Interviewer: The target is thioredoxin from Paenibacillus: MTHVQEITSVNEIDTFIQNNRLSMLYVSQDNCSVCHAIYPKLKELLNHYPEIKLAHIDASQVEAVAGKLLTFTVPTIILFYDQREYLRDGRFVQFEQLKARLDEVYNAI

The starting minibinder is: MSDEELRRYLQRGIYRMYAYARAKGREAEFLELFAEWVRAVRRLGPPADSREEFVAYREFERKFREEIQ

Designer: All the structures and binding effects discussed here are computed predictions, and none is an experimental measurement.

Interviewer: The first round is Arg7→Glu, in the binder's first helix, where the arginine forms a salt bridge with target Asp89. True or false: the variant is predicted to bind less tightly than the starting design.

Designer: False; it is predicted to bind more tightly, and becomes the running best. Glu7 gives up the bridge and rests against target Phe92. The target's Arg91 is nearby, so a negative charge may suit this spot better than a positive one.

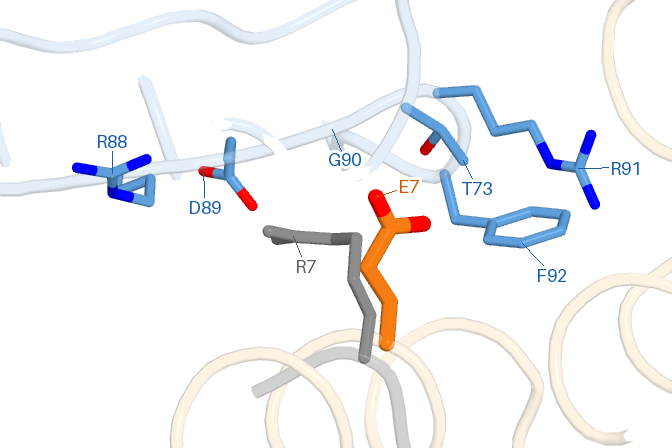
Arg7→Glu is shown with the old side chain gray, the new one orange and target residues blue, including Asp89, Arg91 and Phe92. The close-ups each come from a single predicted structure, whose polar contacts are dashed; the discussion ignores those that don't recur across predictions.

Interviewer: In the binder's loop, Pro47 lies against target Thr73, and its backbone hydrogen-bonds to target Arg91. Should Pro47→Glu be avoided?

Designer: No, it greatly boosts predicted binding and is carried forward. Glu47 only grazes target Ser33, but contacts shift elsewhere. Binder Glu7 gains a salt bridge to target Arg91, while binder Leu10 and Ile14 meet target Phe72 and Leu70, respectively. Binder Phe34 and Arg42 lose some contacts. Removing the rigid proline may let the binder settle into a better fit.

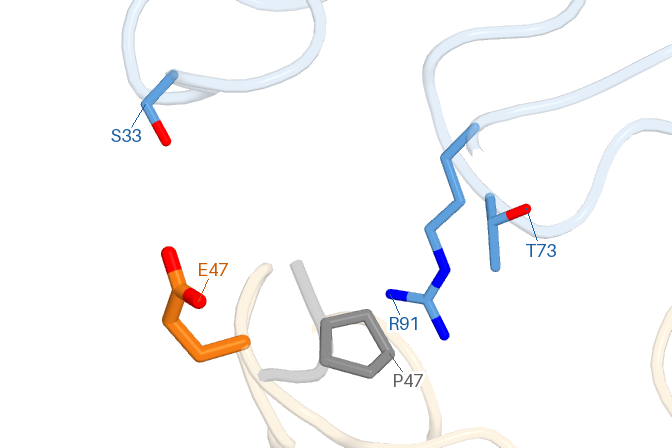
Pro47→Glu is shown with target Ser33, Thr73 and Arg91.

Interviewer: Phe34, in the binder's second helix, covers target Ala66, Gly67 and Leu70. Is Phe34→Val affinity-enhancing, affinity-reducing or affinity-neutral?

Designer: Strongly affinity-reducing in the prediction, so Phe34 stays. The variant cannot be placed reliably on the target, which leaves its contacts unknown. Valine is probably too short to span that patch, and it is also less suited to a helix.

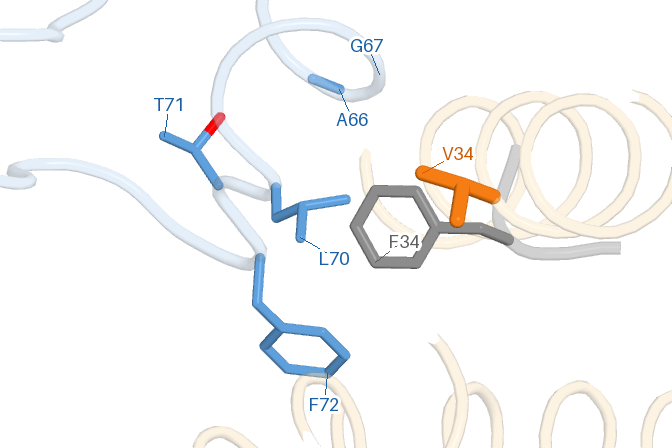
Phe34→Val appears beside target Ala66, Gly67, Leu70 and Phe72.

Interviewer: Next come Glu4→Leu and Arg42→Glu together. Binder Glu4 touches target Phe92 and sits near the like-charged Asp89, while binder Arg42 brushes target Gln29, Ala59 and Ala66. What is the impact on binding strength?

Designer: Computed binding strength decreases sharply, and neither swap is kept. Leu4 still touches Phe92, but Glu42 has no lasting contact. Binder Phe34 also leaves target Gly67, and binder Ser50 loses its hydrogen bond to target Arg91. The charge reversal could be responsible, though this round cannot separate the swaps.

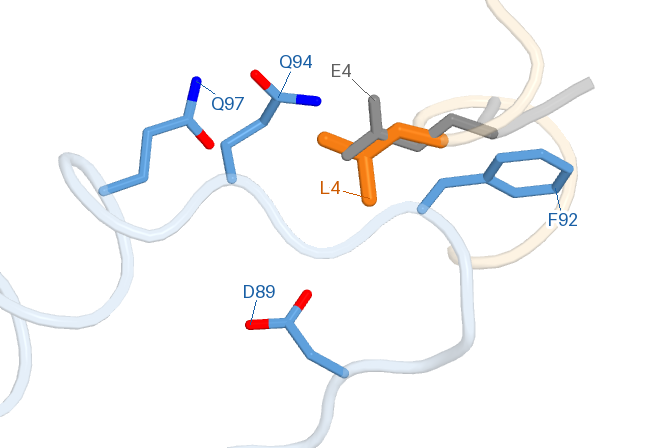
Glu4→Leu is shown with target Asp89, Phe92, Gln94 and Gln97.

Interviewer: The backbone of Ala48, in the binder's loop, hydrogen-bonds to target Arg91. Is it true that Ala48→Lys would leave binding unaffected?

Designer: Yes, modelled binding is essentially unaffected, and Ala48 remains. Lys48 keeps the backbone bond and adds a hydrogen bond to target Thr73, but brings a positive charge close to Arg91. The gain and the repulsion may cancel.

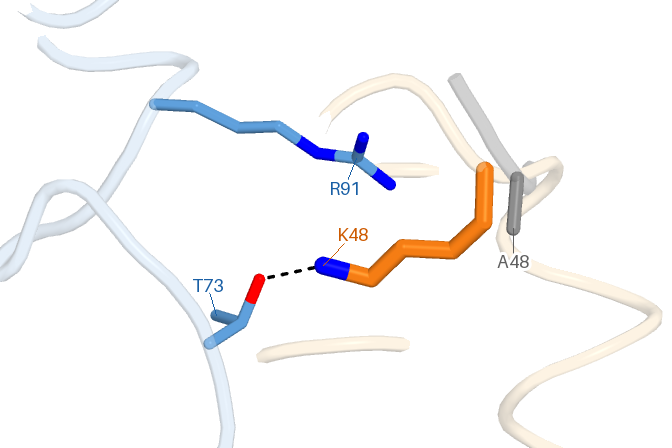
Ala48→Lys appears with target Thr73 and Arg91.

Interviewer: Now take Tyr15→His with Trp37→Asp. Binder Tyr15 lies on target Leu70 and hydrogen-bonds to target Glu85 and Arg88; binder Trp37 presses against target Phe72. True or false: this variant is predicted to bind less tightly than the running best.

Designer: True, it is predicted to bind far less tightly and is set aside. His15 touches Leu70 and Arg88 without the hydrogen bonds, and Asp37 finds no stable partner. Binder Ile14, Phe34 and Ala48 lose contacts too. Both the missing bonds and the loss of an aromatic ring beside Phe72 are plausible causes.

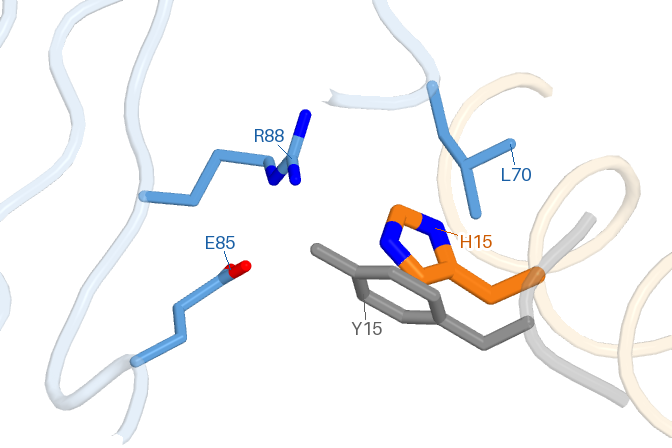
Tyr15→His is shown with target Leu70, Glu85 and Arg88.

Interviewer: Back to binder Glu4, against target Phe92 and near target Asp89. Should Glu4→Val be avoided?

Designer: Not necessarily; it is predicted to be neutral, and the running best is unchanged. Val4 keeps the Phe92 contact and removes the like-charge pairing, which suggests that repulsion costs little. It also hints that Arg42→Glu drives the earlier paired loss, without proving it.

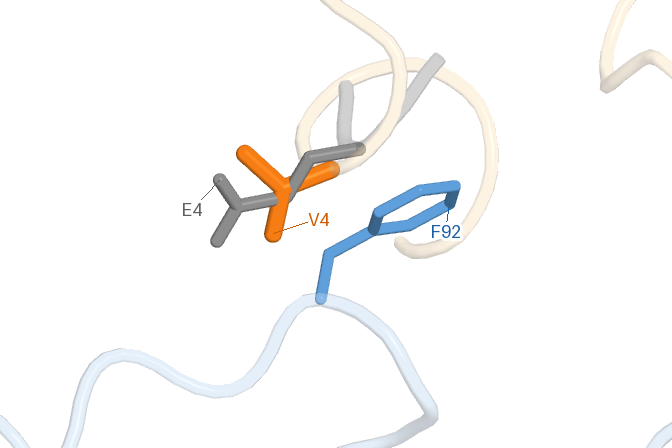
Glu4→Val appears beside target Phe92.

Interviewer: Asp49, in the binder's loop, makes only glancing contact with target Arg91. How would you categorise Asp49→Tyr?

Designer: As affinity-reducing in the model, so Asp49 is retained. Tyr49 just skims Arg91 as well, and the contacts do not explain the drop.

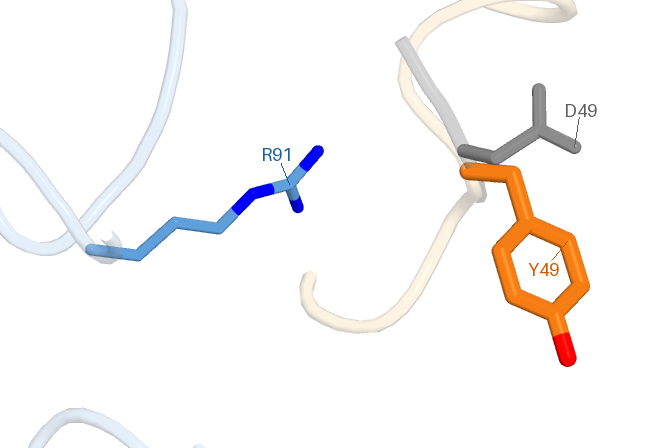
Asp49→Tyr is shown with target Arg91.

Interviewer: Glu4→Tyr puts a ring where the binder's glutamate meets target Phe92, near target Asp89. Identify its impact on binding strength.

Designer: Predicted binding strength is about the same, and the swap is not adopted. Tyr4 leans on Phe92 just as glutamate and valine do. With such different side chains faring alike, this position seems tolerant.

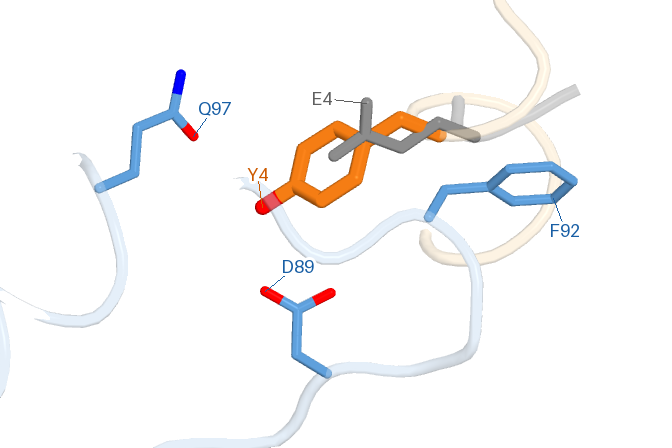
Glu4→Tyr appears with target Asp89, Phe92 and Gln97.

Interviewer: In the binder's second helix, Leu31 touches target Gly67 and Trp37 touches target Phe72. Is it true that Leu31→Phe with Trp37→Tyr would leave binding unaffected?

Designer: No, binding is expected to drop, so both are discarded. The new rings keep the same partners, and binder Phe30 reaches target Leu70. However, binder Phe34 loses target Gly67, and binder Ser50 loses its bond to target Arg91. The altered shapes may shift how the binder sits, but neither swap can be singled out.

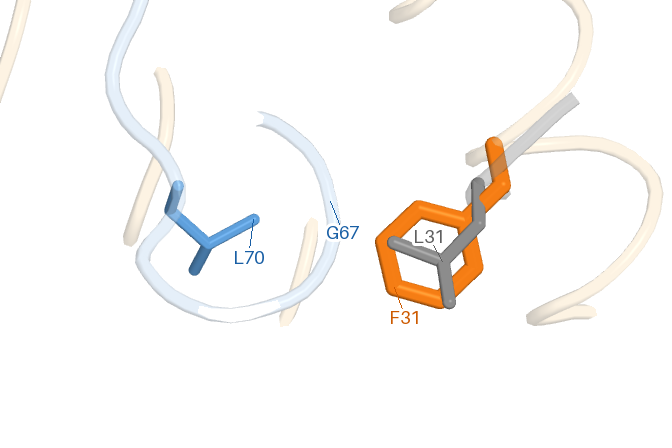
Leu31→Phe is shown with target Gly67 and Leu70.

Interviewer: Ile14, in the binder's first helix, nestles against target Leu70 and Phe72. True or false: the Ile14→Trp variant is predicted to bind less tightly than the running best.

Designer: True, its predicted binding is much weaker, and Ile14 stays. No dependable bound arrangement emerges. My inference is that tryptophan's double ring is too bulky for the space isoleucine fills, even though both are hydrophobic.

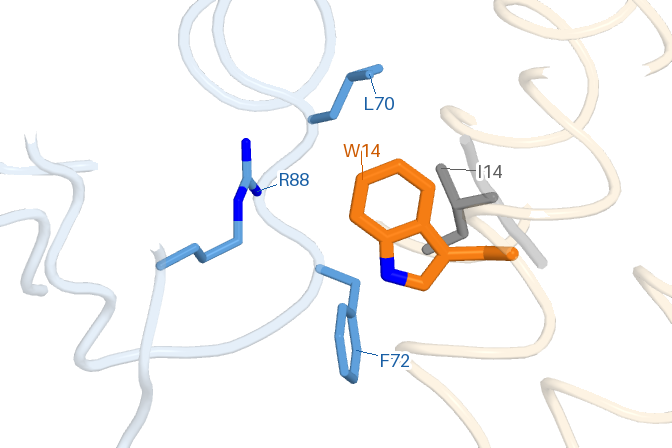
Ile14→Trp appears with target Leu70, Phe72 and Arg88.

Interviewer: Return to binder Asp49 and its light touch on target Arg91. Should Asp49→Trp be avoided?

Designer: Yes, computed binding drops, and the running best stands. Trp49 lies against target Phe72 and Arg91, but binder Ala48 and Ser50 lose their hydrogen bonds to that arginine, and binder Glu53 loses its salt bridge to it. Those losses may outweigh the added packing. Since tyrosine also fares worse, large rings seem poorly suited here.

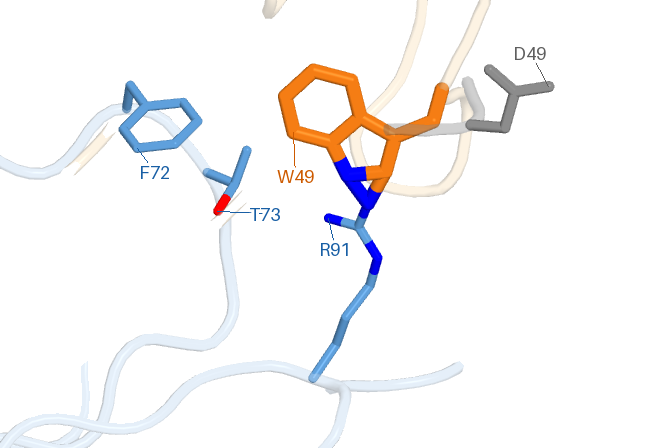
Asp49→Trp is shown with target Phe72, Thr73 and Arg91.

Interviewer: Binder Tyr15 rests on target Leu70 while hydrogen-bonding to target Glu85 and Arg88. Categorise Tyr15→Arg: affinity-enhancing, affinity-reducing or affinity-neutral.

Designer: Affinity-reducing, by a large predicted margin, so the tyrosine is kept. Arg15 forms a salt bridge with Glu85, but sits near the positive Arg88 and no longer covers Leu70. Binder Gln11 loses its hold on Leu70 and Arg88, and binder Ile14 also leaves Leu70. A neutral ring with a hydroxyl probably serves this mixed patch better than a charge does.

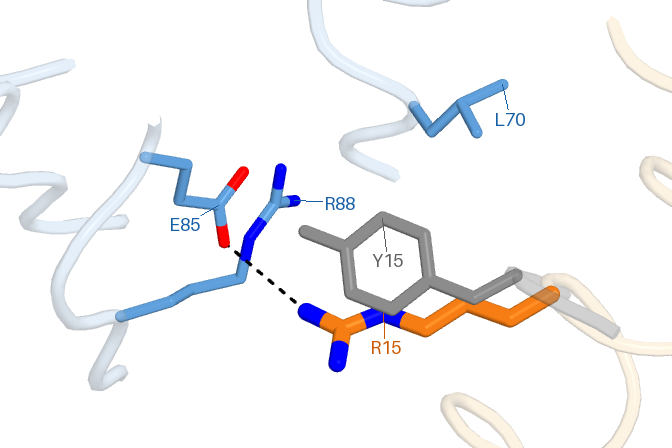
Tyr15→Arg appears with target Leu70, Glu85 and Arg88.

Interviewer: This round pairs Leu10→Met with Glu53→Ile. Binder Leu10 touches target Phe72, and Glu53, in the binder's third helix, has that salt bridge to target Arg91. What happens to binding strength?

Designer: Predicted binding strength increases greatly, and both swaps enter the running best. Met10 and Ile53 each contact Phe72, as binder Glu7 now does, and binder Pro46 reaches target Gln29. Enclosing the Phe72 ring more fully likely repays the lost salt bridge, although the credit belongs to the pair.

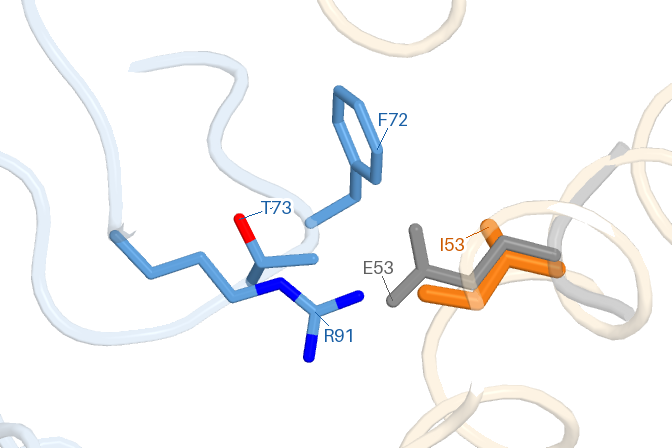
Glu53→Ile is shown with target Phe72, Thr73 and Arg91.

Interviewer: Binder Asp49 still only brushes target Arg91. Is it true that Asp49→Leu would leave binding unaffected?

Designer: Yes, essentially unaffected in the prediction, so Asp49 remains. Leu49 is similarly peripheral, and binder Ser50 loses its hydrogen bond to Arg91. The negative charge appears dispensable. Leucine may be easier to accommodate than the rings, though it is assessed in a different running best.

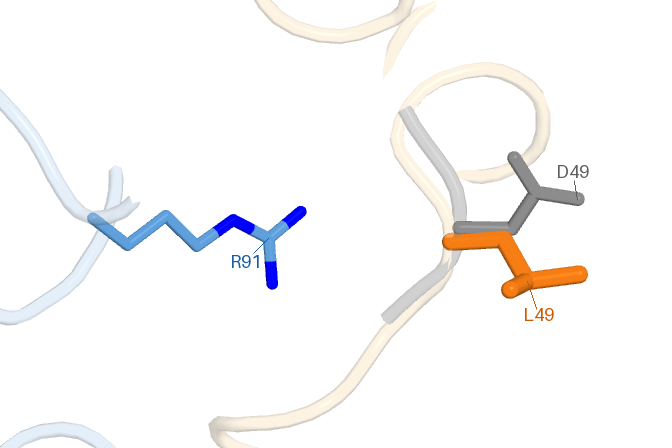
Asp49→Leu appears beside target Arg91.

Interviewer: Arg8, in the binder's first helix, hydrogen-bonds to the backbone of target Arg88 and forms a salt bridge with target Asp89. True or false: Arg8→Glu is predicted to loosen binding.

Designer: False; modelled binding is roughly equal, and the running best keeps Arg8. Glu8 makes no consistent contact with the target, so the contacts alone would suggest a loss. Perhaps water competes well enough for these polar groups that their bonds add little.

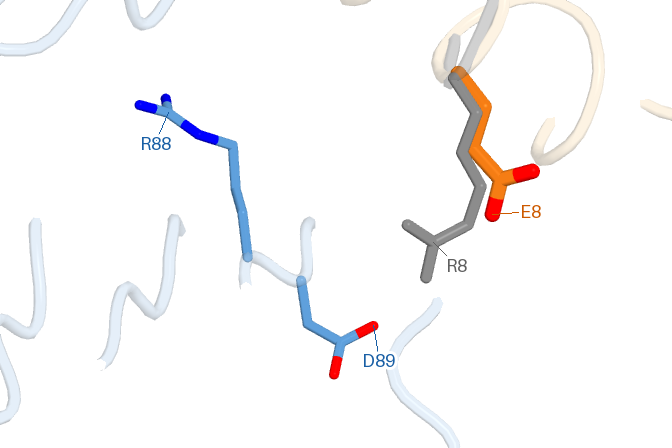
Arg8→Glu is shown with target Arg88 and Asp89.

Interviewer: Binder Tyr18 sits against target Leu70, and binder Trp37 against target Phe72. Should Tyr18→Trp with Trp37→Phe be avoided?

Designer: Not necessarily; the pair is predicted to be neutral and is not carried forward. Both rings keep their partners. Binder Phe30 gains target Leu70, while binder Tyr15 loses target Leu70 and Glu85, and binder Glu7 loses target Phe72. The new packing may offset those losses.

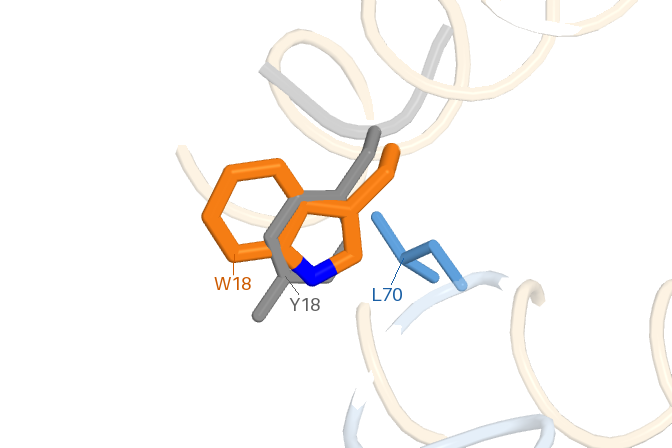
Tyr18→Trp appears beside target Leu70.

Interviewer: Pro46, in the binder's loop, touches target Gln29 and Cys32, and its backbone hydrogen-bonds to target Arg91. Which category fits Pro46→Ile?

Designer: Affinity-neutral, as computed, so Pro46 stays. Ile46 spreads across target Gln29, Asn31, Cys32 and Val74 but lacks the backbone bond. Broader packing plausibly balances that loss.

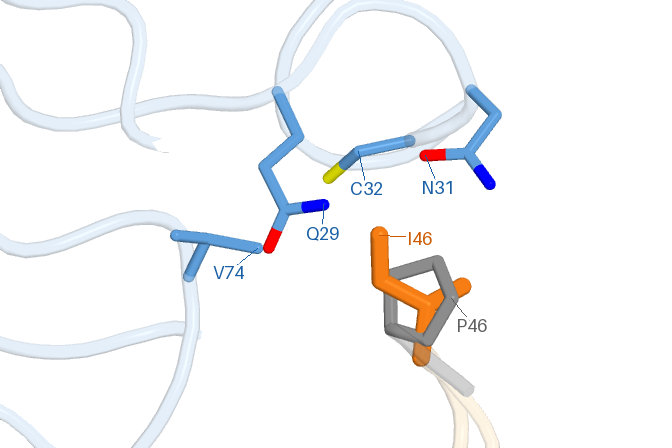
Pro46→Ile is shown with target Gln29, Asn31, Cys32 and Val74.

Interviewer: Which design ranks best overall?

Designer: The one combining Arg7→Glu, Pro47→Glu, Leu10→Met and Glu53→Ile. It is predicted to bind far better than the start, and its interface is modelled with confidence.

Its sequence is: MSDEELERYMQRGIYRMYAYARAKGREAEFLELFAEWVRAVRRLGPEADSREIFVAYREFERKFREEIQ

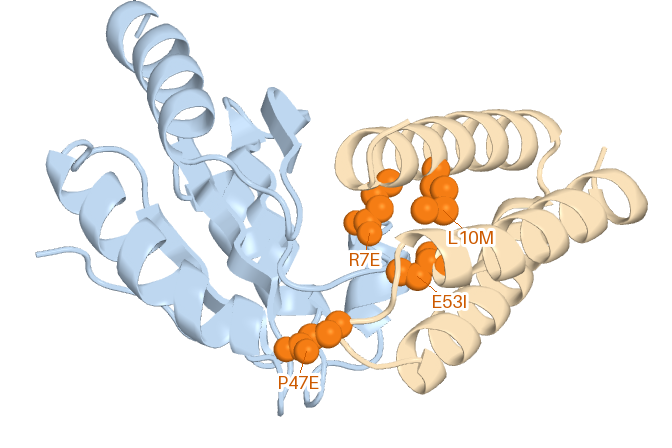
The whole final complex is shown with the target pale blue, the binder pale orange and the side chains that differ from the start as orange spheres.

Interviewer: What does this target want from a binder?

Designer: The predictions favor close-fitting hydrophobic cover for target Phe72 and Leu70. Binder Met10, Ile14, Trp37, Val38 and Ile53 surround Phe72, while binder Ile14, Tyr15, Tyr18 and Phe34 cover Leu70. Single swaps support a compact aliphatic side chain at binder position 14, a ring at 34, and at 15 a tyrosine that can also hydrogen-bond. A ring at 37 looks useful, though that position only changes alongside others.

Around this core, the predictions favor polar partners for target Arg91: glutamate at binder position 7, the loop backbone and binder Ser50. Binder Gln11 adds a hydrogen bond to the backbone of target Leu70, and glutamate is much preferred to proline at binder position 47. Binder positions 4, 8, 46 and 48 tolerate the single swaps tried.

On the binder, the predictions argue against shrinking Phe34 to valine, enlarging Ile14 to tryptophan, putting arginine at 15 or placing a large ring at 49. An added salt bridge or contact is no guarantee of better predicted binding, so weigh each against the packing and hydrogen bonds it displaces.